# Fitting a nanobody to the strands of a Leptospira protein

Let's begin with an arginine. It sits on a strand of our target, a polyketide cyclase/dehydrase and lipid transport protein from Leptospira ryugenii, and it offers a binder several things at once: a positive charge, hydrogen bond donors and a long side chain to lean against. Around it lies a stretch of sheet that mixes hydrophobic and polar residues.

Here is the target: MVLFFYLTGLFQSELFEQSISEVMPAPREEVWNYLVDVETRSKSKQEVTQVLILEKNDLGLPLVWREETDLGGYRQYRLLEWENGKRFVQTLESSSFRIHGSWTYTIEATGNYSKLIITESSRIESPLVRGATFFVGRANSLQKEMELARNHFAERSQSLR

And here is the nanobody we start from: QVQLQESGGGLVQPGGSLRLSCAASGRTSSSKAMGWFRQAPGKGREFVASILGSGTNKDYTDSVKGRFTISRDNAKNTMYLQMNNLKPEDTATYYCARSRYYFPTWEPSDYDHWGQGTQVTVSS

Predicted complex (target, then binder):
Amino acid sequence: MVLFFYLTGLFQSELFEQSISEVMPAPREEVWNYLVDVETRSKSKQEVTQVLILEKNDLGLPLVWREETDLGGYRQYRLLEWENGKRFVQTLESSSFRIHGSWTYTIEATGNYSKLIITESSRIESPLVRGATFFVGRANSLQKEMELARNHFAERSQSLR
Amino acid sequence: QVQLQESGGGLVQPGGSLRLSCAASGRTSSSKAMGWFRQAPGKGREFVASILGSGTNKDYTDSVKGRFTISRDNAKNTMYLQMNNLKPEDTATYYCARSRYYFPTWEPSDYDHWGQGTQVTVSS
């Protein structure tokens, strides 16, 4: 198993870049409020057992947060760039698996709704990790980020009833 | 648009030191990784050093480890390369560059903005 994943990973590119977009049934401000609520976003992931907000700025925005995951793993993120209501850039500054990555969330108003654009740029240096990731699907984490947003606004619509 | 301008090159004797500067202008408040490359005549651009936007995670090519130090002053929008104990094989045009990525990168194709270069010549 380990050798099989390692050999598979030797044939996979270290770099991955992809953009996806979807219209959210919410105005720009509400989509922004979802993005900056990193604790809620992180806790909705099945493998996350704990979320720690390590640092905030003077406006209360999260700057550094850490997801503890099952099997003793972790992912620590940093907010690198932001523009209120428009753009949120986070990077994976350290993790248990030596993965590098950044996610750019862009919000464009579309009438009373908003188009959410998520772009992932990531690099996996380890052939073993690349091989394992190949069988899950390289775009899987990006697609799950959009799924979380979609589900959030579906639930919010129901709660407003 | 990002514009990058190197300075601080010159002629120096072996064992000497130089400090290169890379001033960034335009809309360059990005936290993208930055780096130094060098090019000797007849050769391609070679990675020298990189630094993340936070000023952390510094990487160096093996031939300069222990002699060169990369640093960044975000308040001045300036990146530096302190080059100590210079050798004739360090002679090249030095370029600063900004990466397309927020994480460590080493290949010229990973960088999308380049300065015009500054000459460093190490000669007796």

Every structure and outcome we discuss is computed, and none has been checked by experiment. Residues are numbered sequentially along each chain, so the nanobody's numbers follow no antibody scheme.

Our arginine is target R123. In the starting model, the binder's CDR3 loop surrounds it with F103, P104, W106 and D110. From the same loop, Y101 rests on target L15 and S121, while Y102 reaches the patch around target L80 and E81, where S31 of the binder's CDR1 joins it. We compare each mutant with the baseline, meaning the best design so far.

## 1. S29F

We replace binder S29, in CDR1, with phenylalanine, and predicted binding is essentially unchanged. The serine only grazes target E81, and the phenylalanine finds no lasting partner. A large hydrophobic ring presumably has little to offer without a surface to cover. The starting design remains the baseline.

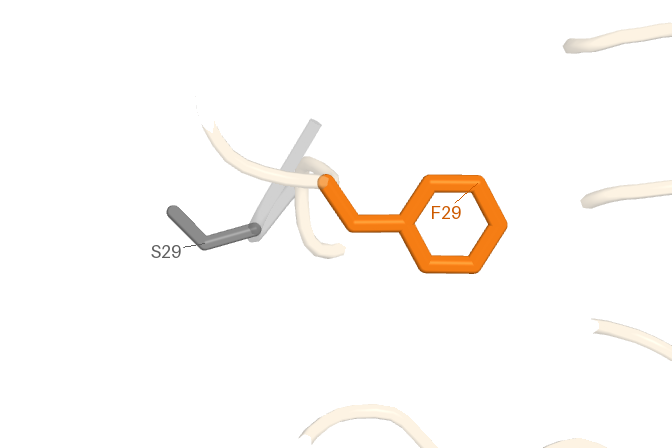
S29F has no target residue near enough to draw; close-ups show the old side chain in gray, the new one in orange and target residues in blue. Each close-up shows one of several predicted models, with close polar atoms joined by dashes; only those that persist from model to model count as bonds in the text.

## 2. S30P

One step along CDR1, S30P is predicted to be neutral. This serine also just brushes target E81, while proline makes no steady contact, and neighboring binder S31 loses its backbone hydrogen bond to E81. Proline restricts the backbone, which may explain that loss, but no net cost shows up. We keep the serine.

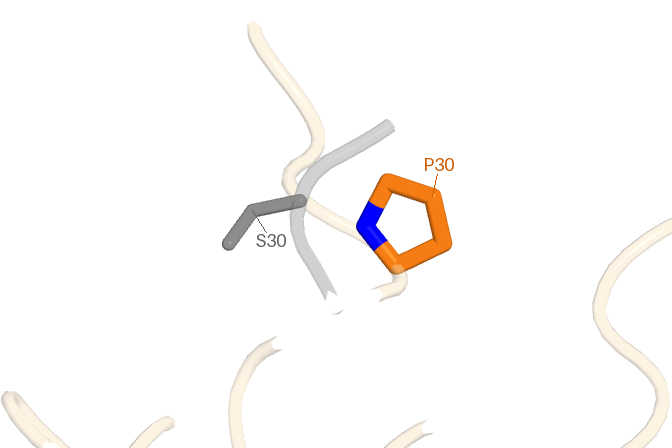
S30P is shown with the old binder laid onto the new pose and no target residue close enough to draw.

## 3. S31N

Asparagine at position 31 of CDR1 leaves predicted affinity about where it is. The original serine lies against target L80, hydrogen bonds to that residue's backbone, and uses its own backbone to bond with target E81. Asparagine preserves the hydrogen bonds but shifts its packing from L80 to E81. That looks like an even trade, and the baseline stays.

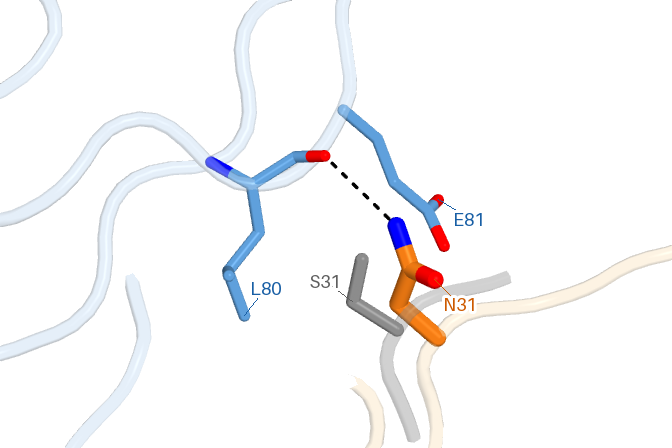
Binder mutation S31N appears beside target L80 and E81.

## 4. S31L

With leucine at the same position, predicted binding is improved. Leucine gives up serine's hydrogen bond to the backbone of target L80, retains the bond from its own backbone to target E81, and rests against L80 and E81 together. Serine and asparagine each cover only part of that patch, so broader nonpolar packing is the likely advantage. Remember that even a glutamate has a hydrocarbon stem. We carry S31L forward.

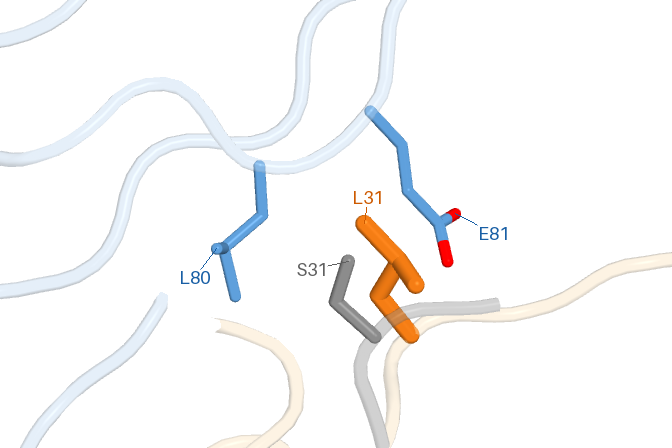
Binder mutation S31L is drawn with target L80 and E81.

## 5. D110E

In CDR3, the D110E mutant outperforms the baseline in silico. Aspartate forms a salt bridge with target R123, and so does glutamate, so the contacts alone do not explain the gain. Glutamate is longer by a methylene group, which may let its carboxylate meet the arginine at a more comfortable distance or angle. The baseline now carries S31L and D110E.

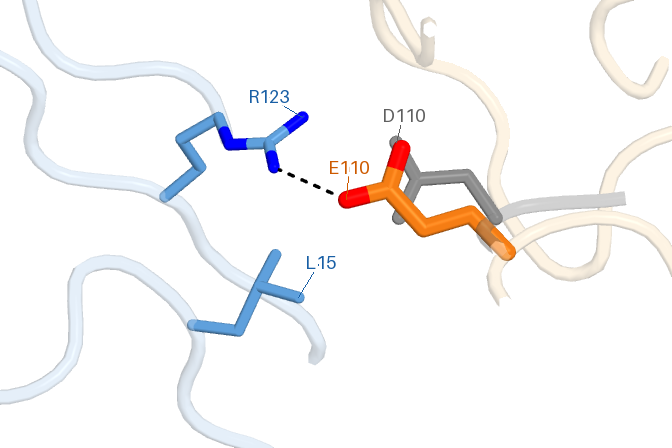
Binder mutation D110E is shown with target L15 and R123.

## 6. F103S

Changing F103 of CDR3 to serine is predicted to be strongly deleterious. The phenylalanine ring lies across target L15, H100, G101, S121, S122 and R123. Serine replaces all that with a hydrogen bond to the backbone of G101. Elsewhere, binder W106 gains contact with target E125, but binder Y101 and Y102 come away from target S121 and T91, respectively. The new contacts apparently cannot repay the lost packing, so F103 stays.

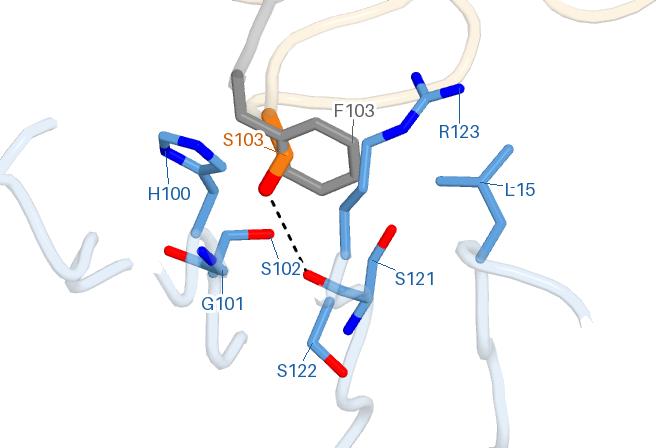
Binder mutation F103S sits among target L15, H100, G101, S102, S121, S122 and R123.

## 7. F103G

With glycine at binder position 103, predicted affinity is far lower. The ring's contacts, from target L15 across to R123, disappear, and glycine makes no stable ones of its own. This is close to simply deleting the side chain, and it suggests that the ring itself matters, although glycine may also loosen the loop. We leave the baseline as it is.

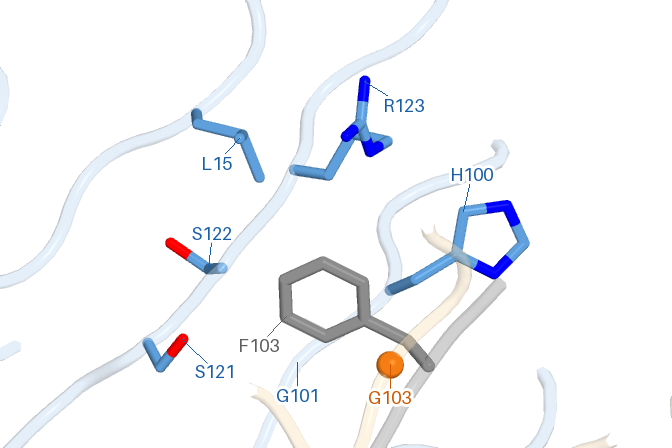
Binder mutation F103G is drawn with target L15, H100, G101, S121, S122 and R123.

## 8. F103D

The F103D mutant underperforms in silico by a wide margin. Aspartate still touches target H100 and G101 but misses the rest of the ring's footprint, and binder Y101 loses its contact with target S121. You might expect an acid to pair with nearby target R123, yet no such salt bridge appears. Together, the substitutions here point to a need for nonpolar bulk, and we retain phenylalanine.

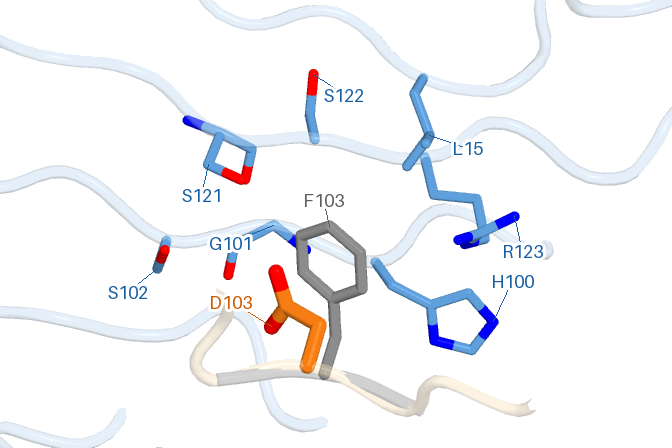
Binder mutation F103D appears with target L15, H100, G101, S102, S121, S122 and R123.

## 9. E110W

We put tryptophan in place of E110 in CDR3, and predicted binding is sharply reduced. Glutamate pairs with target R123, whereas the mutant cannot be placed reliably on the target, so we have no new contacts to read. Tryptophan can stack against arginine in other settings, but here the lost charge, the added bulk or both seem too costly. E110 stays.

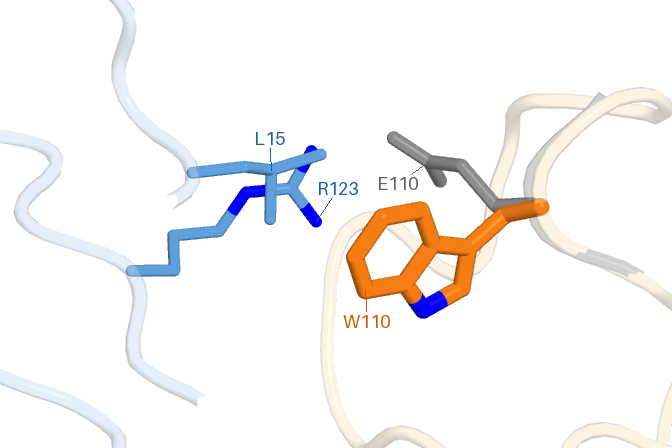
E110W is laid onto the earlier design's pose, beside target L15 and R123.

## 10. P104L

The CDR3 mutation P104L is predicted to be neutral. Proline leans on target H100, and its backbone hydrogen bonds to target R123. Leucine loses the H100 contact but keeps the hydrogen bond. We can infer that this position contributes mainly through its backbone, which either residue can supply. The baseline keeps proline.

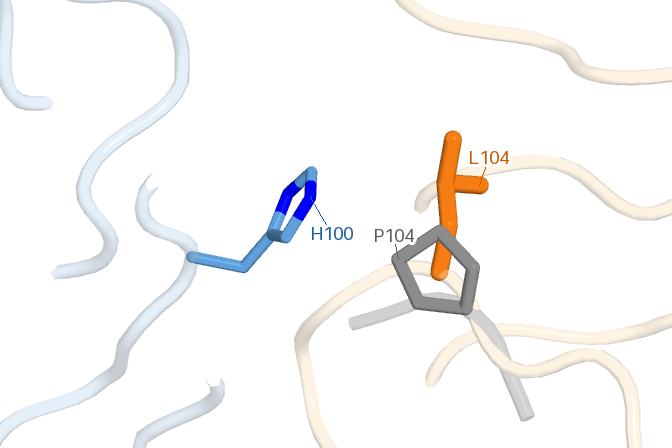
Binder mutation P104L is shown next to target H100.

## 11. E110L

Leucine at binder position 110 gives a much lower predicted affinity. It cannot form glutamate's salt bridge with target R123, and the modelled complex has no trustworthy arrangement. Because leucine is much closer to glutamate in size than tryptophan is, the missing charge becomes a better explanation than bulk alone. We set this mutant aside.

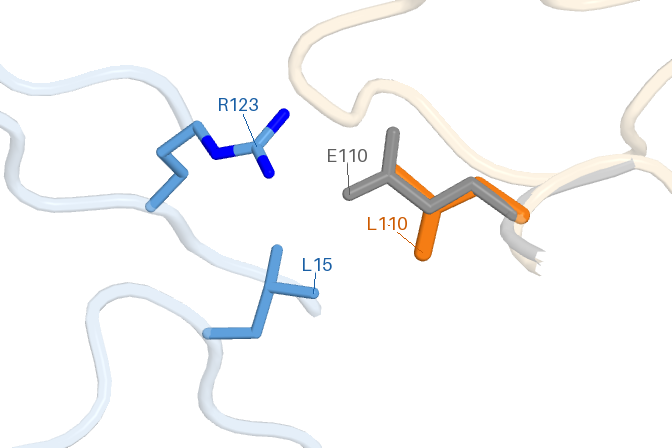
E110L is overlaid on the earlier design's pose, with target L15 and R123 drawn.

## 12. Y102M

When Y102 of CDR3 becomes methionine, predicted binding is greatly reduced. In the baseline, this tyrosine nestles against target L80, E81, V89, T91 and S102 and hydrogen bonds to target E81 and R87. With methionine, the binder's position is too uncertain to describe. Methionine is hydrophobic but has neither a flat ring nor a hydroxyl, so hydrophobicity alone appears insufficient. The tyrosine remains.

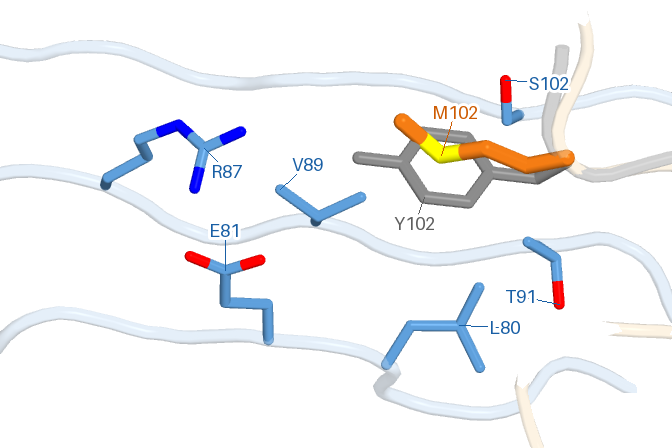
Binder mutation Y102M is drawn with target L80, E81, R87, V89, T91 and S102.

## 13. S30N

Back in CDR1, the S30N mutant performs about as well as the baseline in silico. In the current baseline, serine makes a hydrogen bond to target E81, while asparagine only skims that residue. The bond seems to be worth little, perhaps because water can stand in for it at the edge of an interface. We stay with serine.

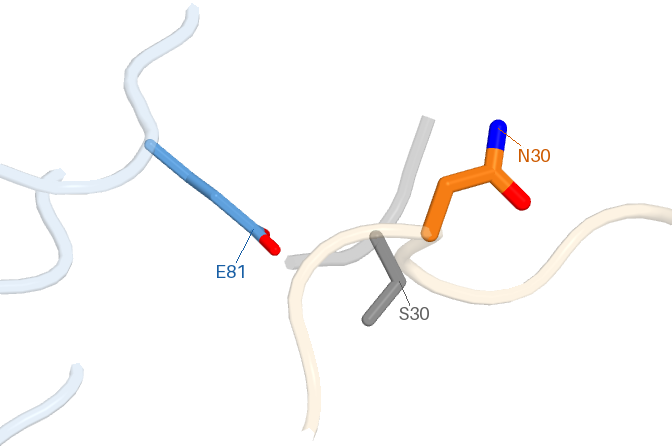
Binder mutation S30N appears beside target E81.

## 14. E110I

Isoleucine in place of binder E110 is predicted to be severely deleterious. The carboxylate that pairs with target R123 is gone, and no dependable docking arrangement emerges. Aromatic and aliphatic replacements fare alike, while both acids support the salt bridge, so negative charge is the most plausible requirement. Glutamate keeps its place.

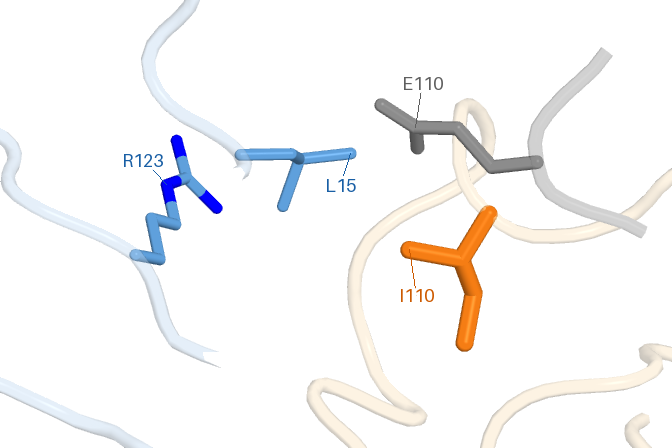
E110I is superimposed on the earlier design's pose, alongside target L15 and R123.

## 15. T105S

Trimming T105 of CDR3 to serine leaves predicted binding practically unchanged. Either residue makes only glancing contact with target R123. Binder Y101 picks up packing against target L15, without a clear benefit. Threonine's methyl group appears to matter little here, and we do not adopt the mutation.

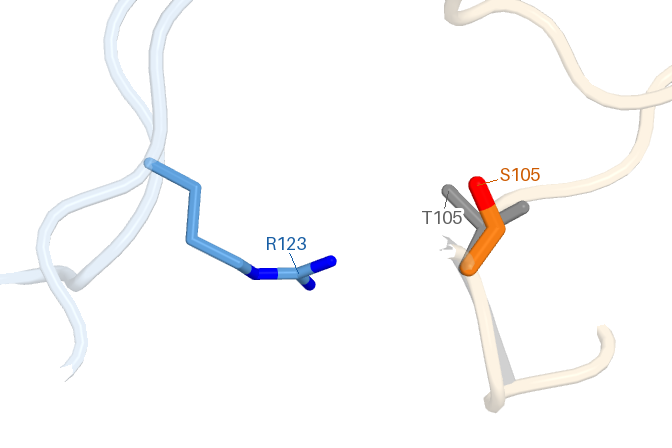
Binder mutation T105S is shown with target R123.

## 16. Y102F

For the CDR3 mutant Y102F, predicted affinity is lower. Phenylalanine preserves the ring's packing against target L80, E81, V89, T91 and S102, but the hydrogen bonds to target E81 and R87 vanish with the hydroxyl. The penalty is smaller than with methionine, which suggests that the ring and the hydroxyl each contribute. We keep Y102.

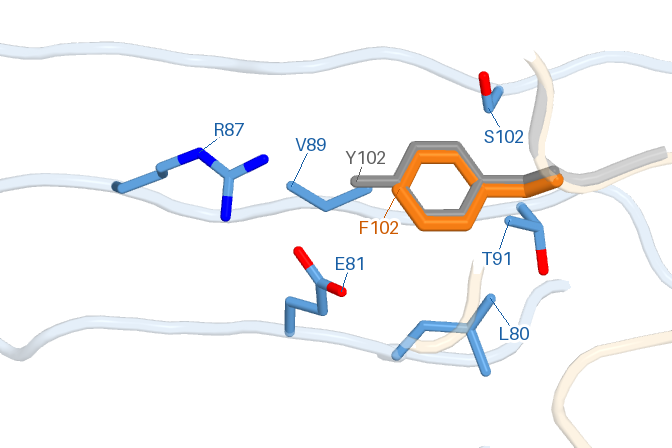
Binder mutation Y102F sits among target L80, E81, R87, V89, T91 and S102.

## 17. Y101L

Exchanging Y101 of CDR3 for leucine is predicted to be beneficial. The tyrosine rests on target S121, whereas leucine only lightly touches target L15, E17 and S121, so the local contacts do not account for the result.

Look instead at CDR2. Binder L52 now meets target L80, and binder N57 settles against target E93 and hydrogen bonds to its backbone. Meanwhile, binder Y102, F103 and P104 lose packing against target T91, L15 and H100, respectively. The smaller side chain may let the nanobody shift and bring CDR2 into play. We carry Y101L forward.

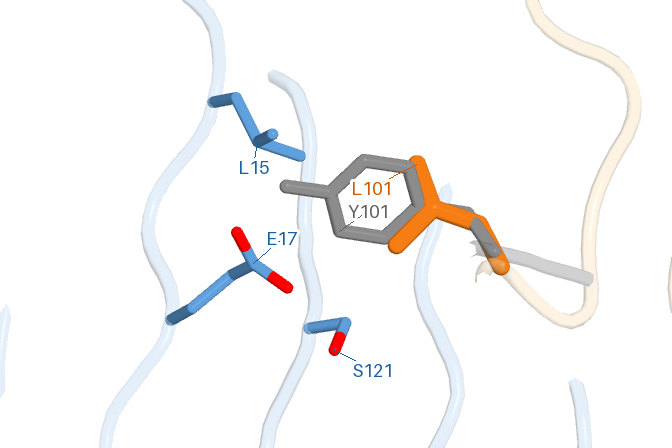
Binder mutation Y101L is drawn with target L15, E17 and S121.

## What this target wants from a binder

The best design combines S31L, Y101L and D110E. It far outperforms the starting nanobody in silico, although its interface is predicted with only moderate confidence.

Here is its sequence: QVQLQESGGGLVQPGGSLRLSCAASGRTSSLKAMGWFRQAPGKGREFVASILGSGTNKDYTDSVKGRFTISRDNAKNTMYLQMNNLKPEDTATYYCARSRLYFPTWEPSEYDHWGQGTQVTVSS

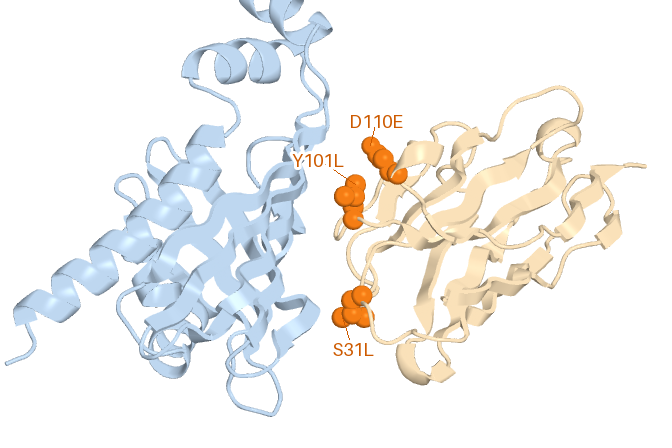
The whole final complex shows the target in pale blue, the binder in pale orange and the side chains that differ from the start as orange spheres.

The predictions favor an interface carried by binder positions 102, 103 and 110. At 102 they favor tyrosine, with its ring against target L80 and V89 and its hydroxyl available to target E81 and R87. At 103 they favor a broad nonpolar side chain over target H100, G101 and S121 through R123, though phenylalanine is the only one we have seen. At 110 they favor an acid facing target R123, with glutamate ahead of aspartate.

Around that core, the models prefer leucine at binder position 31, against target L80, and leucine over tyrosine at 101, where the benefit may come indirectly through CDR2. The final model also pairs binder R100 with target E17 and lays binder W106 against target H100, R123 and E125, but no mutant tests those side chains. The mutations tried at binder positions 29, 30, 104 and 105 make little predicted difference.

What the predictions tell us to avoid is a small or polar residue at binder position 103, the loss of either ring or hydroxyl at 102, and a hydrophobic residue at 110, where our arginine appears to want a negative charge.